Side-chain changes in a minibinder against a putative pterin-4-alpha-carbinolamine dehydratase

The starting design was an 80-residue minibinder that lay with its first helix and third strand against a bacterial putative pterin-4-alpha-carbinolamine dehydratase. Nothing here was measured; every structure and outcome was computed.

Target sequence: MIELSSKQCTESPGDGSALGQDETEELLSSLEPRWQLGEERKSISFTFTFDNYYQTMAFVNVVAQIAHQQNHHPELLISYRQCNIRYSTHSVGGLSVNDFICAAKINIAQKL

Starting binder sequence: SLEFVPPLMNLLEAGMEAFGVPEEEQAKVKQEVLDRIKENEDTKDAFELRFDLKDPGVTIIVRVDIKEDDFEIRIRFDDQ

In silico complex, binder last:
Amino acid sequence: MIELSSKQCTESPGDGSALGQDETEELLSSLEPRWQLGEERKSISFTFTFDNYYQTMAFVNVVAQIAHQQNHHPELLISYRQCNIRYSTHSVGGLSVNDFICAAKINIAQKL
Amino acid sequence: SLEFVPPLMNLLEAGMEAFGVPEEEQAKVKQEVLDRIKENEDTKDAFELRFDLKDPGVTIIVRVDIKEDDFEIRIRFDDQ
């Protein structure tokens, strides 16, 4: 978890192919347990819930900064007190290590 | 007013900047989203905007649903 969060996303993750089942499960096990694996192992997602909209909006700004710094962008579903984050890597047609790096960074940032 | 607008603009800007979208084109995307939000503010009709940018090749999808006591925003960037 902490080792993932200190890594940086790259433009050509791995060998250019999506992560396999074993590698996906290993990386997922190193994340906060509430990250969920999507259909066909093509995405991971997490719903963050907040006490009020100020906390939600502050978090959304943090997510924007991480996406900018890492040049890797999630799909976001944002409402008054919730933010659903879904990571995937279109260039490999599924998940890459970048998805897990960004997920780990999100969890570290959320604790602040 | 519409509290989700500043964070939405920040998300759009961050994504477009990362894909190398020129500043003038970024401004046009942001303005079109803002204009549509203003058009739908009173009706509260949900809307979805799709921007297929070619230089660079990126598709931006923004969905906004303004509800009476809440809102729902979906934002996605797809490289082409």
């Amino acid at each position: 978890m902490i080792e993932l969060s200190s890594k940086q996303c790259t433009e050509s993750p791995g060998d250019g192919s999506a992560l396999g089942q074993d590698e996906t499960e290993e990386l997922l096990s190193s994340l906060e347990p509430r990250w969920q694996l999507g259909e066909e192992r093509k995405s991971i997602s997490f719903t963050f819930t907040f006490d009020n909209y100020y906390q939600t909006m502050a978090f959304v700004n943090v997510v924007a900064q991480i996406a900018h710094q890492q040049n890797h962008h999630p799909e976001l579903l944002i409402s008054y007190r919730q933010c659903n984050i879904r990571y995937s890597t279109h260039s490999v047609g599924g998940l890459s290590v970048n998805d897990f790096i960004c997920a780990a960074k999100i969890n570290i940032a959320q604790k602040l | 007013s519409l509290e989700f607008v500043p964070p939405l603009m920040n998300l759009l800007e961050a994504g477009m900047e990362a894909f190398g979208v020129p500043e003038e084109e970024q401004a046009k995307v942001k303005q079109e989203v803002l204009d549509r939000i203003k058009e739908n503010e009173d009706t509260k009709d949900a809307f979805e905007l799709r921007f297929d940018l070619k230089d660079p090749g990126v598709t931006i999808i923004v969905r906004v649903d303004i509800k009476e006591d809440d809102f729902e925003i979906r934002i996605r960037f797809d490289d082409q």

The binder's third strand paired with a target strand, I73 and I75 forming backbone hydrogen bonds with target I78 and L76. Alongside it, the binder's helix ran from P7, on target M57, to F19, on target H73. Each trial was compared with the baseline, the best design up to that point. Residues belong to the binder unless labelled as the target's.

1. F71->L and R76->E replaced a ring lying against target M57, I78, S79 and Y80 and an arginine salt-bridged to target E75. The variant was a far poorer predicted binder and could not be placed reliably on the target. Lost aromatic packing and repulsion between glutamates may both have contributed.

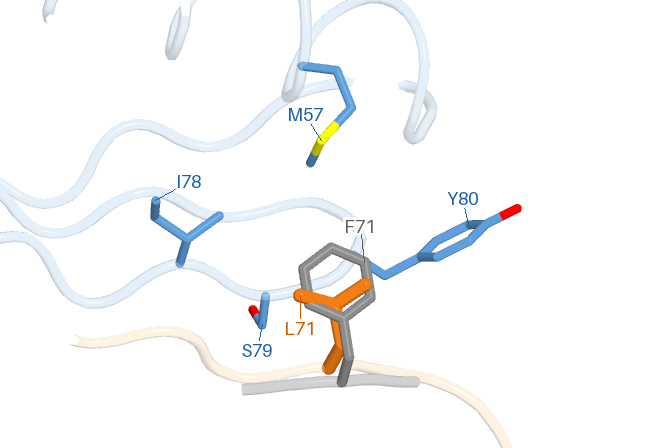
F71->L, laid onto the earlier pose, beside target M57, I78, S79 and Y80, with the old side chain gray, the new one orange and target residues blue. Throughout, dashed lines are the polar contacts of just the one model drawn; the text follows the consensus of the predictions, so the two can differ.

2. E17->N and A18->V altered helix residues that grazed the area around target H68, while P56->A changed a loop residue without lasting contact. Predicted binding was about the same. V18 settled against target N71, apparently too small an addition to matter.

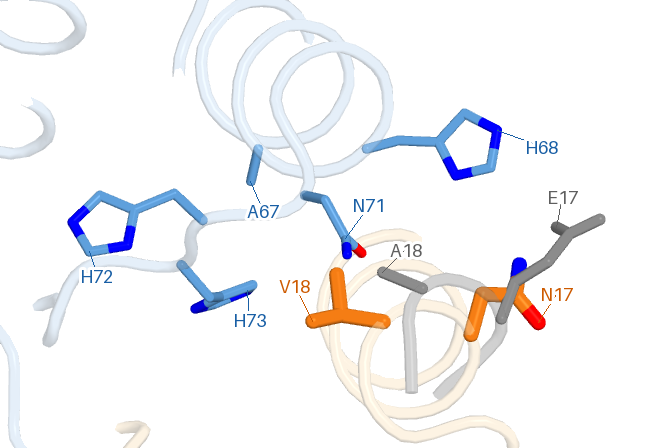
A18->V and E17->N near target H68, N71 and H73.

3. L11->K, F71->W and I73->T changed the leucine on target V60, A64 and L76, the ring by target Y80, and the backbone partner of target I78. The result was a much poorer predicted binder with no dependable placement. Burying lysine in a nonpolar patch was a plausible cause, though the bulkier ring and polar threonine could have shared the blame.

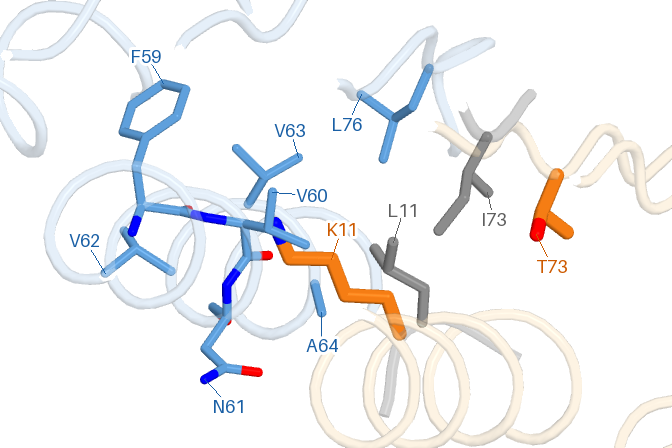
L11->K and I73->T, laid onto the earlier pose, with target V60, A64 and L76.

4. E3->F, G15->Q and R74->H affected a contact with target Y53, a faint one with target H73, and a salt bridge to target E75. The design was neither a better nor a poorer predicted binder. F3 and Q15 rested on those same partners, and H74 hydrogen-bonded to target E75, perhaps compensating for the salt bridge.

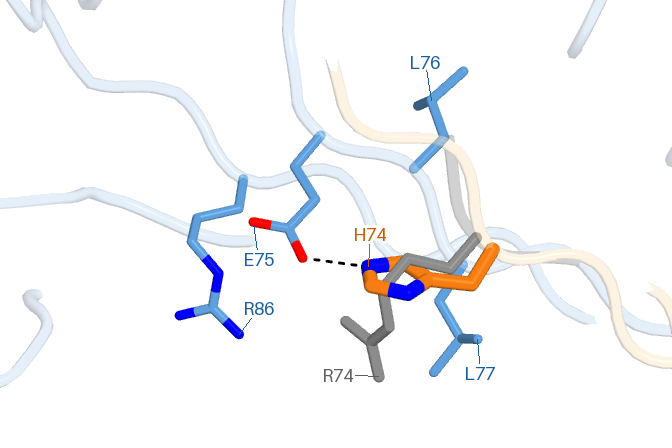
R74->H beside target E75, L77 and R86.

5. A18->T enlarged the alanine skimming target H68, N71 and H73, while D70->N and F71->Y altered two neighbours of target Y80. Little changed in predicted binding. T18 hydrogen-bonded to both target histidines and N70 kept the aspartate's contacts, but Y71 lost target M57 and I78, so gains and losses may have cancelled.

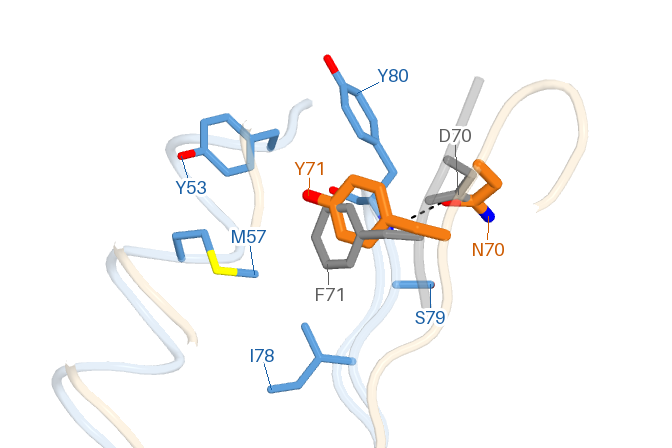
F71->Y and D70->N with target M57, I78, S79 and Y80.

6. A18->T was tried again at the lightly engaged alanine, now with F19->A, which removed a ring from target H73, and G20->D, outside the interface. This made a better predicted binder, and all three mutations entered the baseline. T18 lay against target N71 and hydrogen-bonded to target H73, while A14 gained packing on target H68. Neither A19 nor D20 held a contact, which suggested that the threonine helped, although its effect was not isolated.

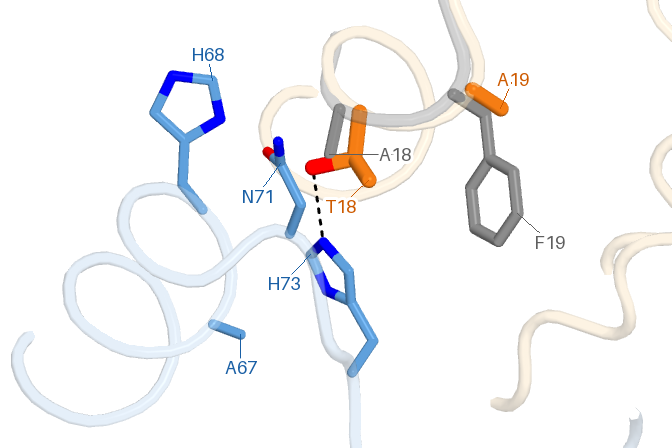
A18->T and F19->A near target H68, N71 and H73.

7. A14->S added a hydroxyl to a residue touching target H68 and H73, and E24->S changed a noncontacting residue in the second helix. Predicted binding stayed level. S14 hydrogen-bonded to the backbone of target A64 while N10 lost its bond to target N61, possibly an even exchange.

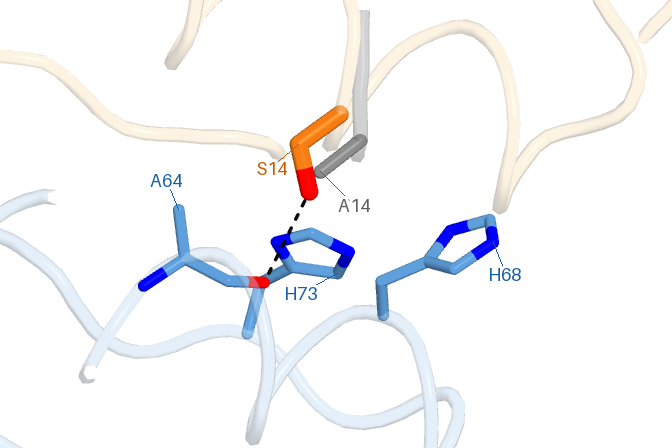
A14->S among target A64, H68 and H73.

8. F4->L changed a residue whose backbone bonded to target Y53, and A14->S and E17->K changed two that rested on target H68. A poorer predicted binder resulted. S14 engaged target A64 and K17 stayed on target H68, but L4 only brushed target Y53. T18 also lost target H73, and R76 its salt bridge to target E75, suggesting a cost spread across the interface.

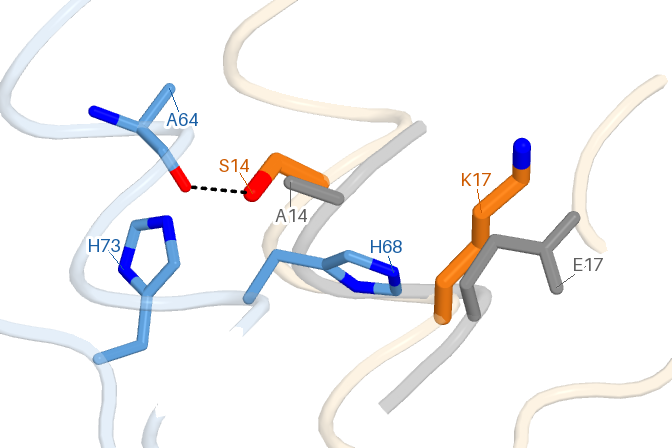
A14->S and E17->K with target A64, H68 and H73.

9. A14->Q and T18->Y enlarged residues facing the target's H68, N71 and H73 patch, and R74->L removed a charge paired with target E75. This combination was a poorer predicted binder. Y18 hydrogen-bonded to target N71, but Q14 scarcely reached target A64, N10 lost target N61, and L74 packed without a salt bridge. The losses presumably outweighed the tyrosine's new bonds.

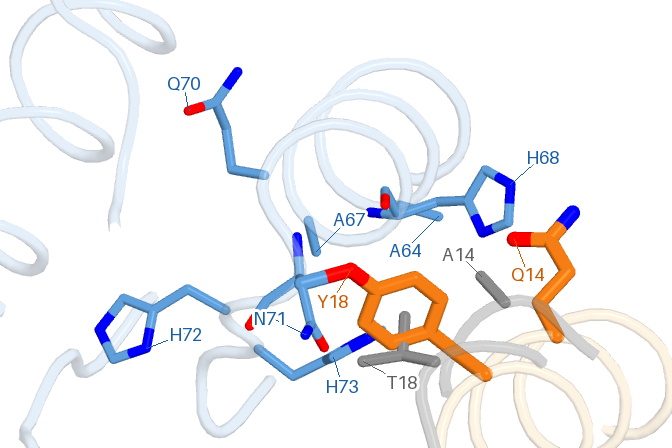
T18->Y and A14->Q near target A64, H68, N71 and H73.

10. E3->R reversed a charge beside target Y53, while A14->Q and E17->S replaced two contacts with target H68. In predicted binding, the variant roughly matched the baseline. R3 and S1 gained hydrogen bonds to target Y54 and Y80, respectively, which may have offset a looser helix: Q14 made only glancing contacts and S17 none that lasted.

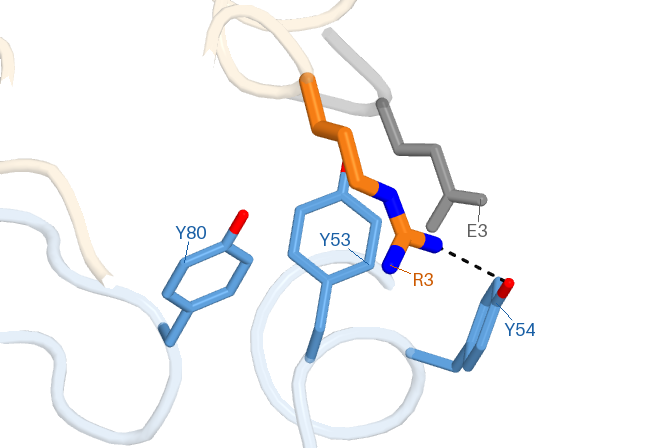
E3->R beside target Y53, Y54 and Y80.

11. A19->F restored the ring where alanine had no stable contact, and F77->K replaced a ring lying on target H73. The design was a far better predicted binder and became the baseline. F19 and K77 both packed against target H73, and the binder shifted. E3 and F4 released target Y53, which now met P7 and hydrogen-bonded to N10, while P7 also reached target Y80. The reseated helix probably covered the target's nonpolar surface more fully, but neither mutation could be credited alone.

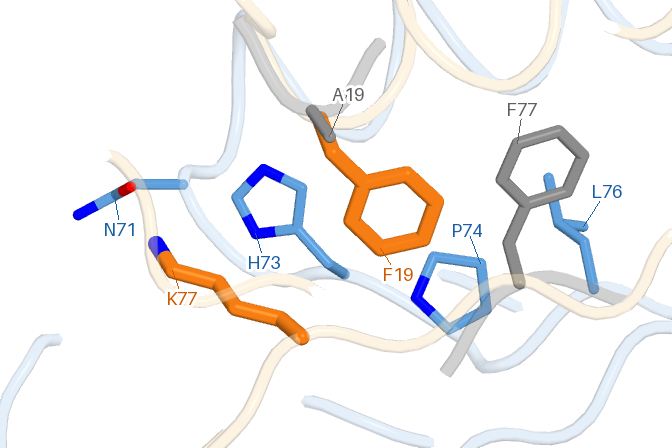
A19->F and F77->K near target H73, P74 and L76, with the old binder laid onto the new pose.

12. E17->K changed a residue now just grazing target A64, and E24->S and A46->P changed two outside the interface. Predicted binding was essentially unaltered. None of the new side chains held a contact, consistent with these positions contributing little.

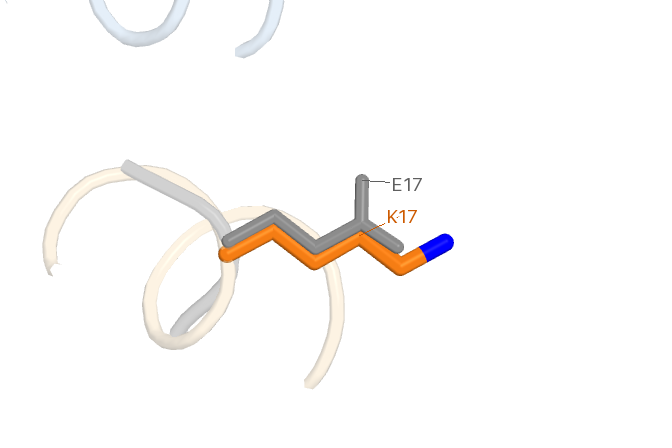
E17->K, with no target residue close enough to be drawn.

13. F19->Q and K77->L replaced both residues packed on target H73, and R74->N removed the salt bridge to target E75. The outcome was a far poorer predicted binder. N74 hydrogen-bonded to target E75 and L76, but positions 19 and 77 disengaged, and the binder shifted so that E3 and F4 again met target Y53. Contacts around target H73 may have held the helix in place, though the lost charge pair could also have mattered.

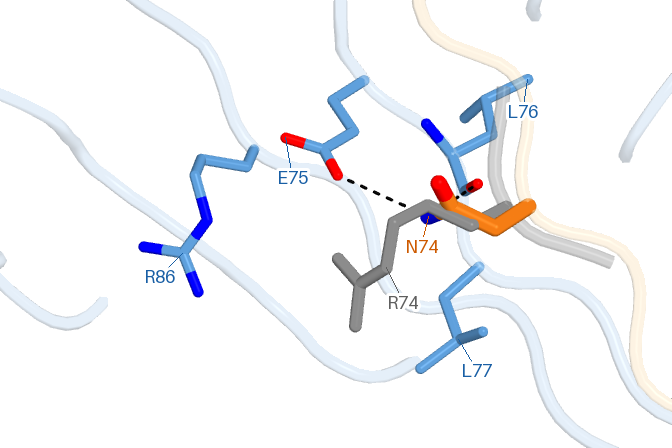
R74->N with target E75, L76, L77 and R86.

14. P7->F and F71->Y enlarged two residues against target Y80, and I75->M altered the backbone partner of target L76. Together they gave a poorer predicted binder. All three positions kept their partners, so the contacts did not explain the decline.

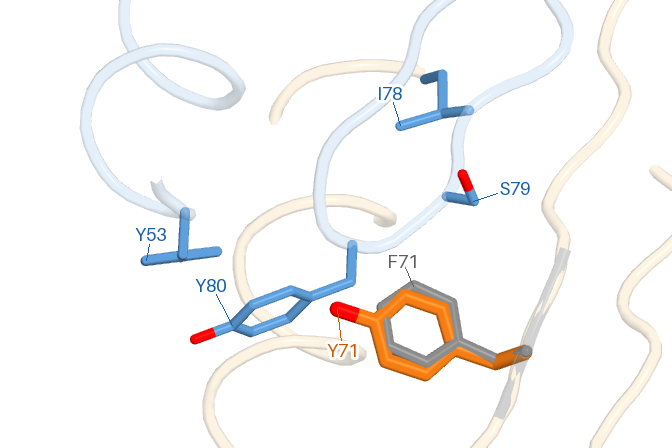
F71->Y beside target Y53, I78, S79 and Y80.

15. P7->A, E72->K and I73->R changed the proline on target Y53 and Y80, the glutamate on target L77, and the residue paired with target I78. The variant was a much poorer predicted binder, and its position on the target was uncertain. A long, charged side chain at position 73 may have disrupted the strand pairing, but its effect was not separated from the others.

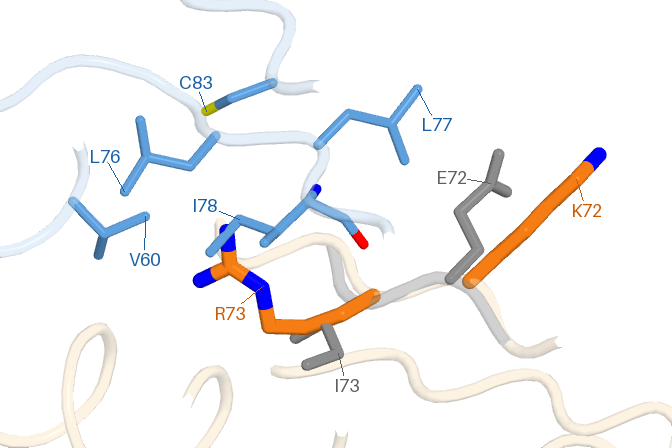
I73->R and E72->K, laid onto the earlier pose, with target V60, L76, L77 and I78.

16. I75->T, R76->E and K77->T altered consecutive residues meeting target L76, E75 and H73, respectively. Relative to the baseline, this was a poorer predicted binder. T75 kept the backbone bond, but E76 sat near the like charge of target E75, and T77 hardly reached target H73. Repulsion and reduced packing were both likely costs.

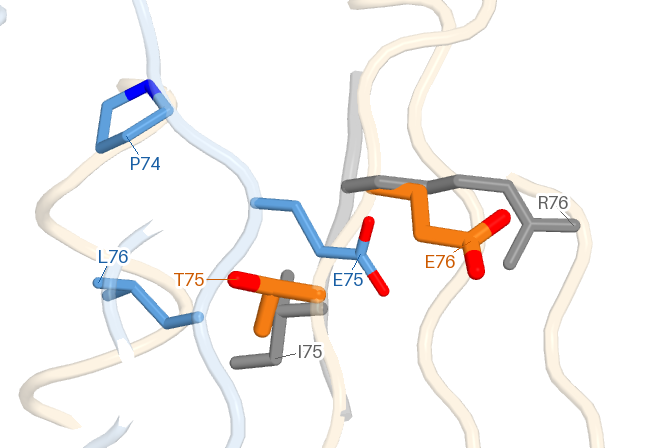
I75->T and R76->E near target P74, E75 and L76.

17. E72->Y and R74->V replaced two residues on target L77, the second also salt-bridged to target E75, while I75->K changed the partner of target L76. A far poorer predicted binder emerged. Y72 and V74 still covered target L77 and K75 kept the backbone bond, so the damage probably came from the missing salt bridge, a charge in nonpolar surroundings, or both.

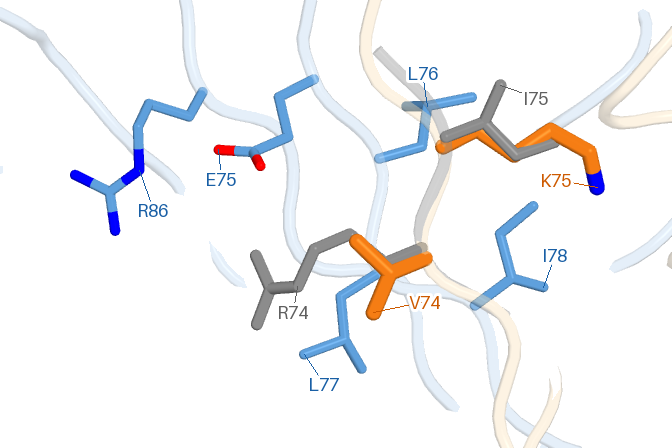
R74->V and I75->K with target E75, L76, L77 and I78.

18. D20->Q lengthened a residue at the fringe of target H68 and H73, and R76->H replaced one lying on target E75. There was no clear change in predicted binding. Q20 hydrogen-bonded to target H68 and H76 kept the packing, suggesting that position 76 did not require arginine.

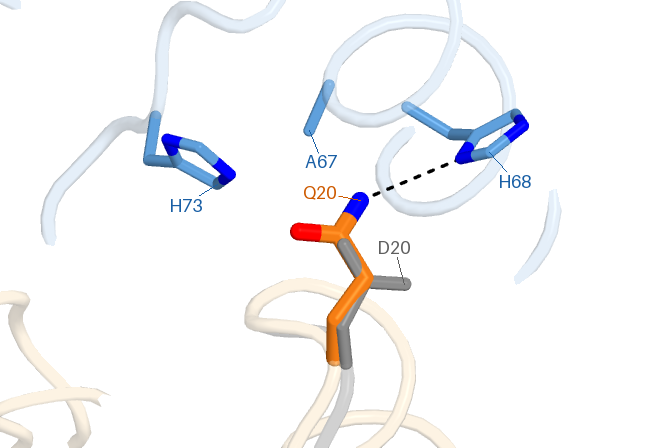
D20->Q near target A67, H68 and H73.

19. R74->K exchanged the cation paired with target E75, and Q80->N shortened the terminal residue, whose backbone bonded to target H90. Predicted binding remained comparable. K74 preserved the salt bridge and N80 bonded to the backbones of target H73 and S88, so either cation seemed to serve at position 74.

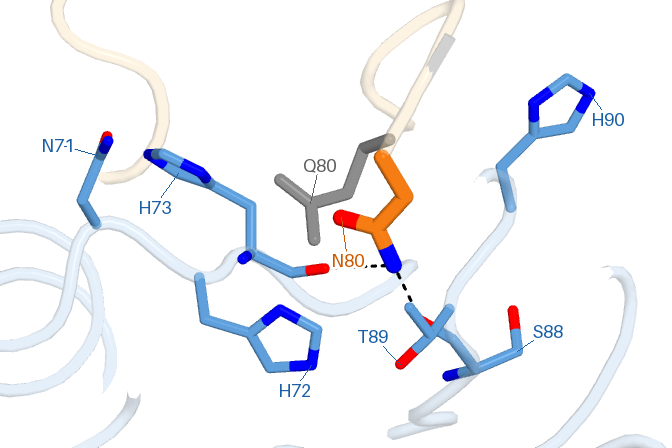
Q80->N beside target H73, S88 and H90.

The best design came from trial 11 and was a far better predicted binder than the start, with a confidently modelled interface. It carried A18->T, G20->D and F77->K, position 19 having returned to phenylalanine.

Final binder sequence: SLEFVPPLMNLLEAGMETFDVPEEEQAKVKQEVLDRIKENEDTKDAFELRFDLKDPGVTIIVRVDIKEDDFEIRIRKDDQ

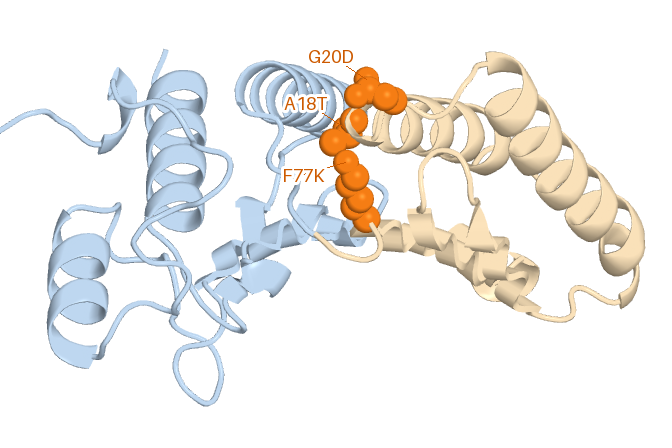
The final complex, with the target pale blue, the binder pale orange and side chains that differ from the start as orange spheres.

The predictions favored a binder strand paired with target L76 and I78 through nonpolar residues at positions 73 and 75. Every variant that replaced either isoleucine was a poorer predicted binder, although each carried other mutations. Position 71 suited phenylalanine, against target S79 and Y80. Position 74 suited arginine or lysine opposite target E75 and tolerated histidine, as did position 76.

Along the helix, the favored arrangement put P7 against target Y53 and Y80, N10 in a hydrogen bond with target Y53, and the nonpolar L11 on target M57 and I78. The small A14 lay on target M57 and V60, and T18 on target V63, A64 and L76. A ring at position 19 and lysine at 77 together engaged target H73, whereas extra hydrogen bonds at the margins brought no evident gain. With the caution that mutations always came in groups, the predictions argued against positive charges at positions 11, 73 and 75, glutamate at 76, aliphatic residues at 74, and giving up both side-chain contacts with target H73.